The target is a bacterial protein containing a NifU C-terminal domain, a fold associated with iron-sulfur cluster assembly. Its modelled binding site lay across two helical stretches, an adjoining loop and the N-terminal tail.

Target sequence: MGSLPAGVAEELTGSVTERIEQLLTDHINPGLAAHGGYASLVEVSDDGVATVLMGGGCQGCSVSAVTLSEGIKRMILEAIPEVTDVVDATDHAAGTSPYYS

The starting binder was a 122-residue nanobody: QVQLQESGGGLVQAGGSLRLSCAASGSLSSINDMGWYRQAPGKEREFVATITSGGGTYYADSVKGRFTISRDNAKNTVYLQMNSLKPEDTAVYYCAVIDVSLSGTFSYTEYWGQGTQVTVSS

Predicted complex (target, then binder):
């Protein structure tokens, strides 16, 4: 259900890295910021694998972050054809860091 | 709009068991979590367990090995089997759903139940 709105990919300009960062800034991070979180790009490999990391208030969102990362991956793959895969480097399960108020 | 209805709370002796249920009415996207949080008097609300739409399960350290979360996707219902209950498990237990939307900009919605009381007597 739901997919990237029409025209978003056309708004993005520059290198693969620059376009991923624009997508995060303009279309992903505003939604995460409402919960105190953010996503950042760590790297894009020569093979087109983008590595992302979630942080901020999402330290305690380890379970939400898992579901949110599935949505983020879907947006990146739809918007940026050079990206072949998205890997979430956030350690969601290592400490089982639950949400705290 | 999604609404959540919890059931299964009550009074139980230490060492006993309870099973909580939470049914979600309405439609969820393909990307969601269903889970449980609890709040004891005078304390902050804390995470207990969650299960993703893909079946991944996650637990707070304090309940690992004693609580088991499961879901029935056909009924949009999440269950929490609570075994070996301790007085420290006494709390109001809230069902919560995190539903991801990709329509428009990226967003997600948190839905919360009204809570069900679990009381564990020593």

Residues are numbered sequentially along each chain, not by an antibody scheme. Structures and binding changes alike were computed, not measured, and reflect how a prediction judged each variant's interface. Each round altered the reference, meaning the best design so far.

## Round 1: G104M

Binder G104, in CDR3, only grazed target P5. The change to methionine left the predicted hold on the target about the same, and was not kept. M104 lay against target P5 and V8, with a backbone hydrogen bond to H27, but these added contacts brought no evident benefit.

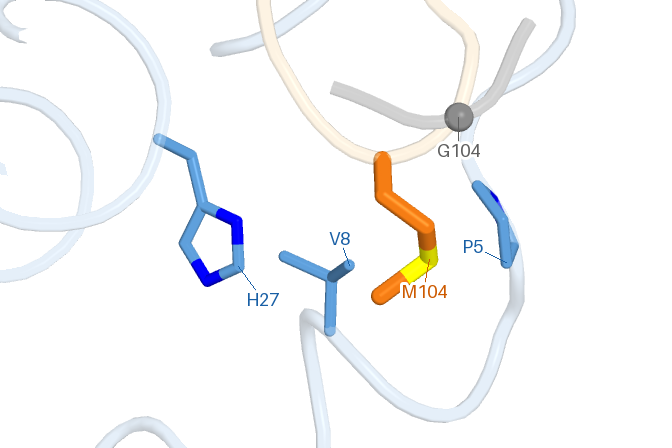
G104M beside target P5, V8 and H27, with the old side chain gray, the new one orange and target residues blue. These views use one predicted model apiece and draw its polar contacts as dashes; some don't hold up in repeat predictions, and the text doesn't count them.

## Round 2: D33L

Binder D33, in CDR1, rested against target T67 and hydrogen-bonded to it. The modelled interaction of the D33L variant lost strength against the reference. No reliable pose emerged, but leucine cannot form a side-chain hydrogen bond, which may explain the loss.

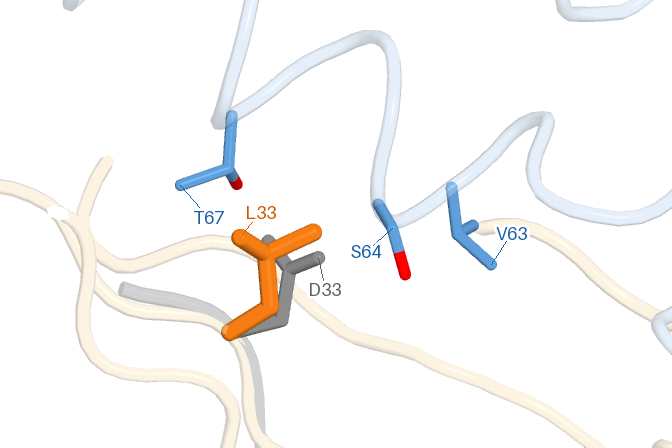
D33L laid onto the reference pose, near target V63, S64 and T67.

## Round 3: S103T + Y108F

In CDR3, binder S103 brushed target G2 and S3, while binder Y108 contacted target H35 and L68 and hydrogen-bonded to H35. The variant was predicted to bind much like the reference, and was set aside. F108 touched target L32, H35 and L68, with a backbone hydrogen bond to H35, and binder Y37 reached target V63. The tyrosine hydroxyl at position 108 thus seemed dispensable in this pairing.

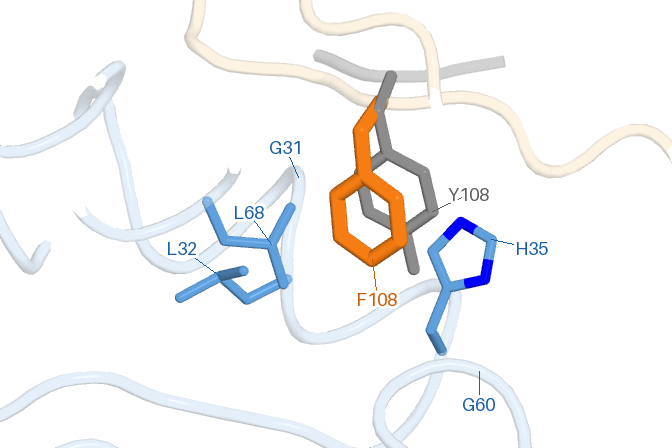
Y108F among target L32, H35 and L68.

## Round 4: I98V + L102Y

Also in CDR3, binder I98 scarcely reached target S64, and binder L102 lay on target G71, R74 and M75. Judged against the reference, I98V + L102Y conferred improved predicted binding, and both changes were carried forward.

V98 settled against target V63. Y102 spread across target S3, L4, R74, M75 and E78, hydrogen-bonding to E78. Elsewhere, binder Y37 met target V63, and binder Y108 gained a backbone hydrogen bond to target H35. A broad ring with a polar tip plausibly suited the mixed surface around position 102, but neither change could be credited alone.

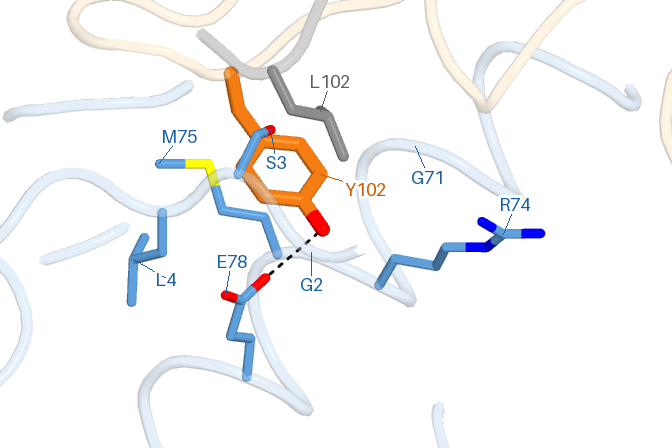
L102Y with target S3, L4, R74, M75 and E78.

## Round 5: Y102R

Binder Y102 now bridged the target's tail and the helix bearing R74, M75 and E78. After Y102R, the binder was expected to bind far more loosely. It could not be placed with confidence. Although arginine might pair with target E78, it lacks the aromatic ring and could be repelled by target R74.

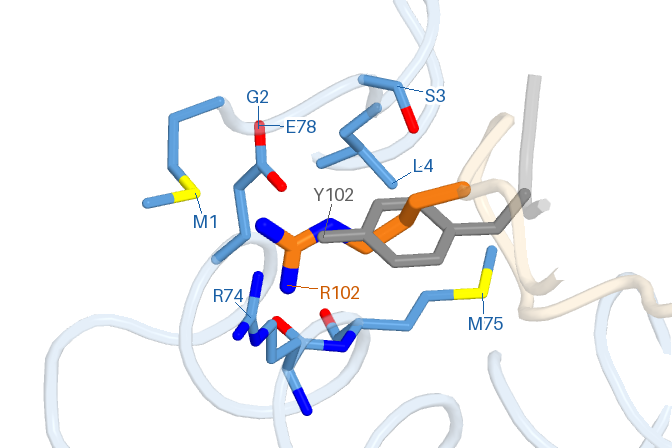
Y102R laid onto the reference pose, near target L4, R74, M75 and E78.

## Round 6: Y102D

The same tyrosine, with its hydrogen bond to target E78, was changed to aspartate. Introduced into the reference, Y102D produced a large loss in computed binding. The pose was again uncertain. Aspartate was probably too short to span the patch and unwelcome beside target E78. Neither charged residue could stand in for tyrosine, which stayed.

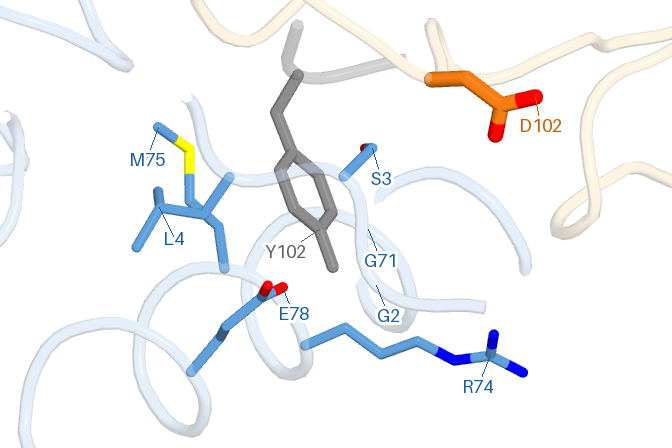
Y102D laid onto the reference pose, near target S3, R74, M75 and E78.

## Round 7: I31Y + V100T

Binder I31, in CDR1, leaned on target E70, G71 and R74, and binder V100, in CDR3, on target T67. The effect of I31Y + V100T was a far looser predicted hold. No dependable pose was found. Extra bulk at position 31, new polarity at position 100, or both could have been responsible.

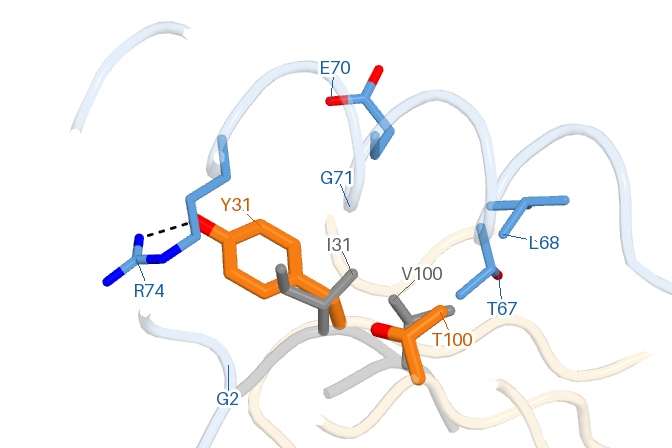
I31Y + V100T with target T67, L68, E70, G71 and R74.

## Round 8: I31N

Here I31 alone was replaced, at its contact with target E70, G71 and R74. The predicted interaction of the I31N variant lost a great deal of strength against the reference. Its placement was unresolved. Since asparagine is near isoleucine in size, the loss suggested a need for nonpolar surface against the carbon portions of the target's charged side chains.

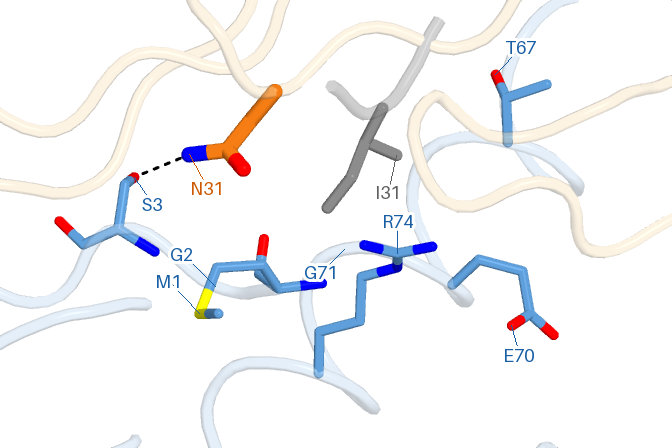
I31N facing target E70, G71 and R74.

## Round 9: F106L

Binder F106, in CDR3, occupied a hydrophobic patch formed by target I28, L32, L68, I72 and M75. With F106L, the binder was predicted to bind more tightly, and it became the reference.

L106 retained target I28, L32 and M75 and made a backbone-to-backbone hydrogen bond with H27. Further hydrogen bonds involving backbone atoms joined binder D33, Y37 and Y102 to target T67, S64 and G2, respectively. The smaller side chain touched fewer residues, but may have let the whole binder seat better.

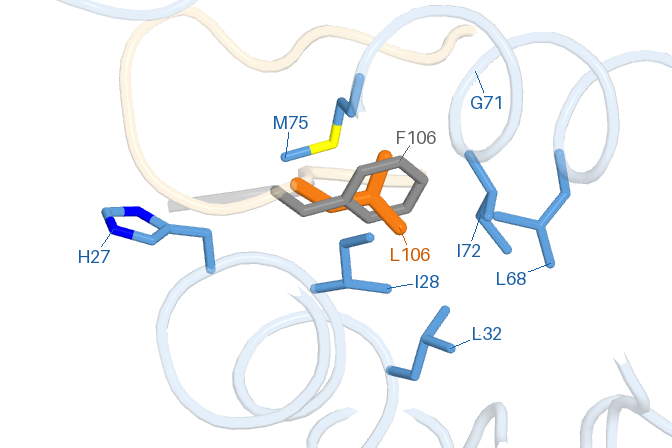
F106L among target H27, I28, L32, L68, I72 and M75.

## Round 10: S30L

Binder S30, in CDR1, made only glancing contact with target M1, G2 and R74. Compared with the reference, S30L conferred essentially no change in predicted binding, and serine was retained. L30 found no lasting partner, although binder F47 gained contact with target Y99. Position 30 probably lay too far toward the rim for a hydrophobic group to help.

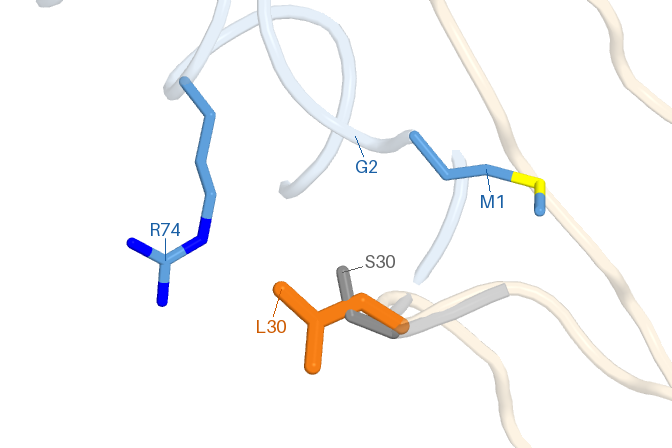
S30L near target M1, G2 and R74.

## Round 11: I31E + G104S

Binder I31 rested on target E70 and R74, while binder G104 skimmed target P5, H27 and M75. After I31E + G104S, the binder was expected to bind much more loosely.

E31 formed a salt bridge with target R74 and a hydrogen bond to the backbone of M1, and binder S104 made a backbone hydrogen bond to target H27. However, binder D33 lost its backbone bond to target T67, and binder Y102 lost its bond to target G2 and its contact with L4. The salt bridge apparently did not repay these losses, though the two changes were not separated.

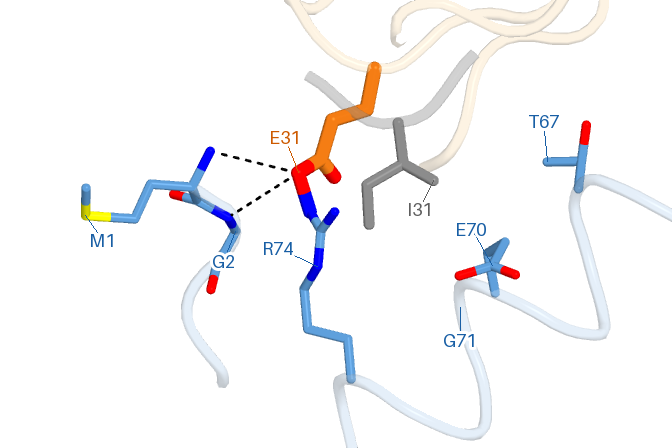
I31E with target M1, E70 and R74.

## Round 12: I31D

Binder I31, still against target E70 and R74 in the reference, was changed to aspartate. Introducing I31D produced a large loss in modelled binding. The pose shifted, leaving D31 only just in reach of target M1, G2 and T67. Binder D33 lost its backbone bond to target T67, and binder Y102 lost its bond to target G2 and its contact with R74. Isoleucine's nonpolar contact seemed to help hold the surrounding interface in register.

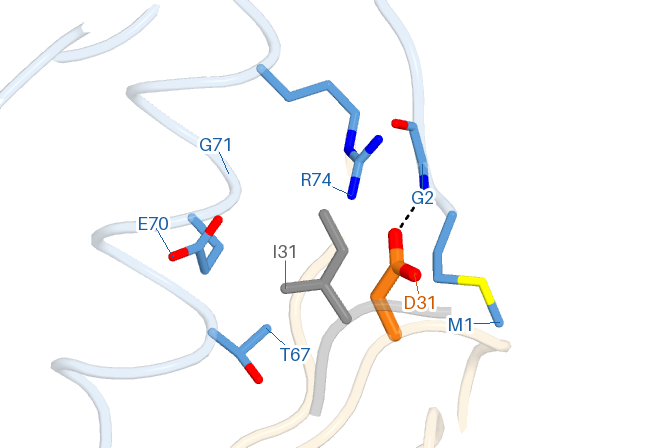
I31D near target M1, G2, T67, E70 and R74.

## Round 13: V98T

Binder V98 sat against target V63 and T67. The change to threonine made the predicted hold far looser. T98 only brushed target S64 and T67. Binder D33 and Y37 lost their backbone-mediated bonds to target T67 and S64, and binder W112 parted from target V63. Threonine nearly matches valine in shape, so the likely fault was a hydroxyl in a nonpolar contact.

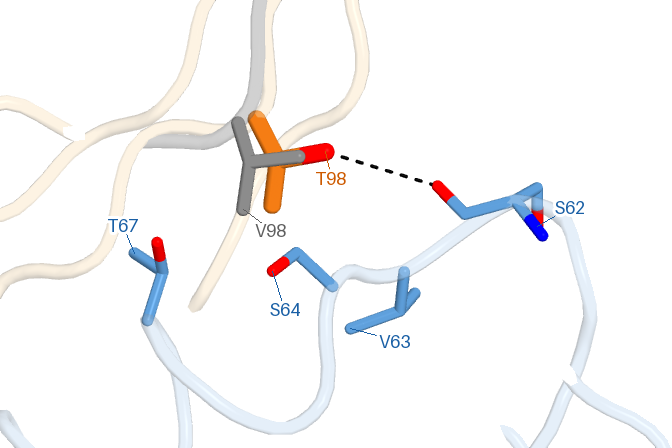
V98T beside target V63, S64 and T67.

## Round 14: V98L

Leucine next replaced the same valine at target V63 and T67. The computed interaction of the V98L variant lost much strength against the reference, and valine stayed. No trustworthy pose was obtained. Hydrophobicity alone was apparently insufficient: unlike valine and the original isoleucine, leucine branches farther from the backbone and may have fitted poorly.

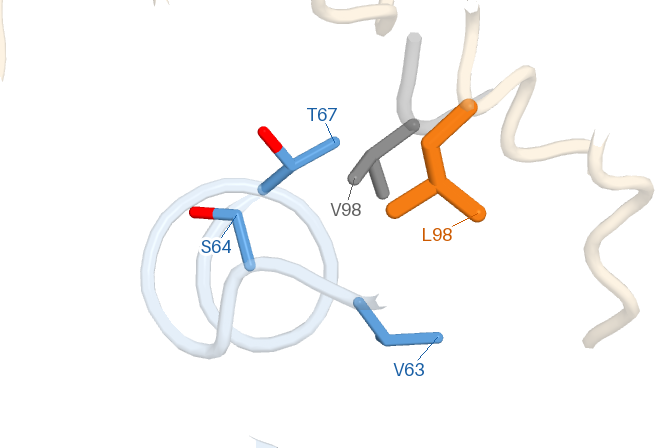
V98L beside target V63, S64 and T67.

## Round 15: Y58I

Binder Y58, in CDR2, lay against target V66. With Y58I, the binder was predicted to bind more tightly, and this variant became the reference. I58 touched the same target residue, so the contacts did not explain the gain. A compact aliphatic group may simply have matched the valine better.

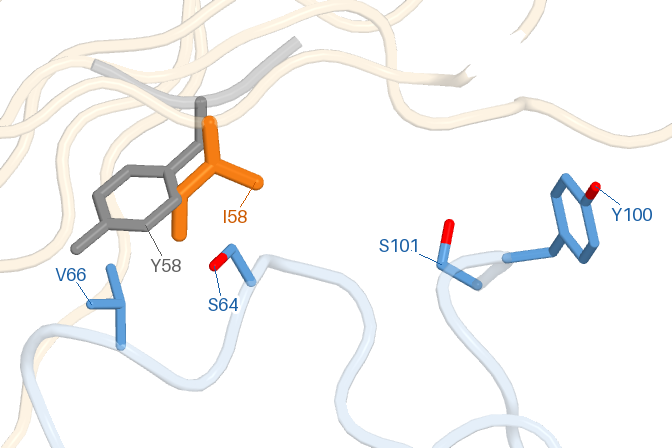
Y58I with target S64, V66, Y100 and S101.

## Round 16: V100Y + L106K

Binder V100 contacted target T67 and L68, while binder L106 lay on target I28, L32 and M75 and bonded to the H27 backbone. Judged against the reference, V100Y + L106K conferred greatly diminished predicted binding, and was dropped. The variant had no convincing pose. Lysine would put a charge in a hydrophobic patch, and tyrosine might crowd the helix, but their shares of the loss were unknown.

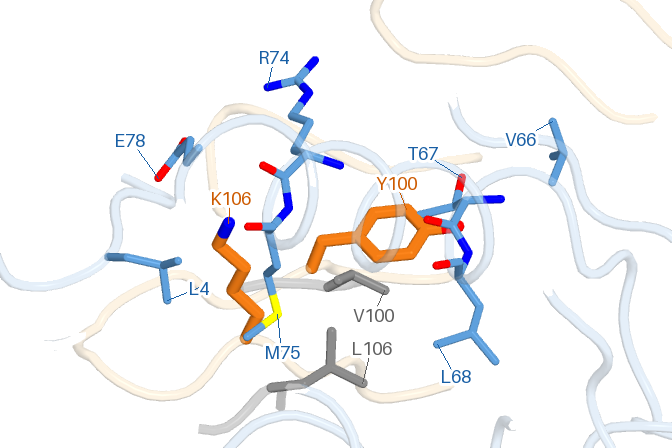
V100Y + L106K laid onto the reference pose, near target T67, L68 and M75.

## The resulting design

The best design was that of round 15, carrying Y58I + I98V + L102Y + F106L. Its predicted binding was far better than that of the start, with moderate confidence in the modelled interface.

Final sequence: QVQLQESGGGLVQAGGSLRLSCAASGSLSSINDMGWYRQAPGKEREFVATITSGGGTIYADSVKGRFTISRDNAKNTVYLQMNSLKPEDTAVYYCAVVDVSYSGTLSYTEYWGQGTQVTVSS

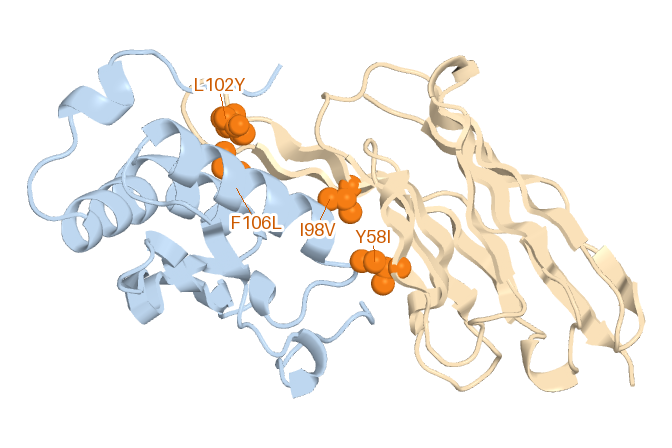
The final complex, with the target pale blue, the binder pale orange and side chains that differ from the start as orange spheres.

The predictions favored closely fitted nonpolar side chains on the binder: isoleucine at 31 against target E70 and R74, isoleucine at 58 against target V66, valine at 98 against target V63 and T67, and leucine at 106 on target I28, L32 and M75. At binder position 102 they favored tyrosine, spanning the target's tail and helix, and at 33 they preferred the hydrogen-bonding aspartate to leucine. Valine at binder position 100 looked worth keeping, though it was altered only in pairs. Changes at binder positions 30, 103, 104 and 108 offered no evident gain.

The predictions disfavored polar or acidic residues at binder position 31, charge at 102, and a hydroxyl or leucine's branching at 98, with less direct evidence against lysine at 106. Even beside the target's charged residues, they favored shape and nonpolar contact over added charge.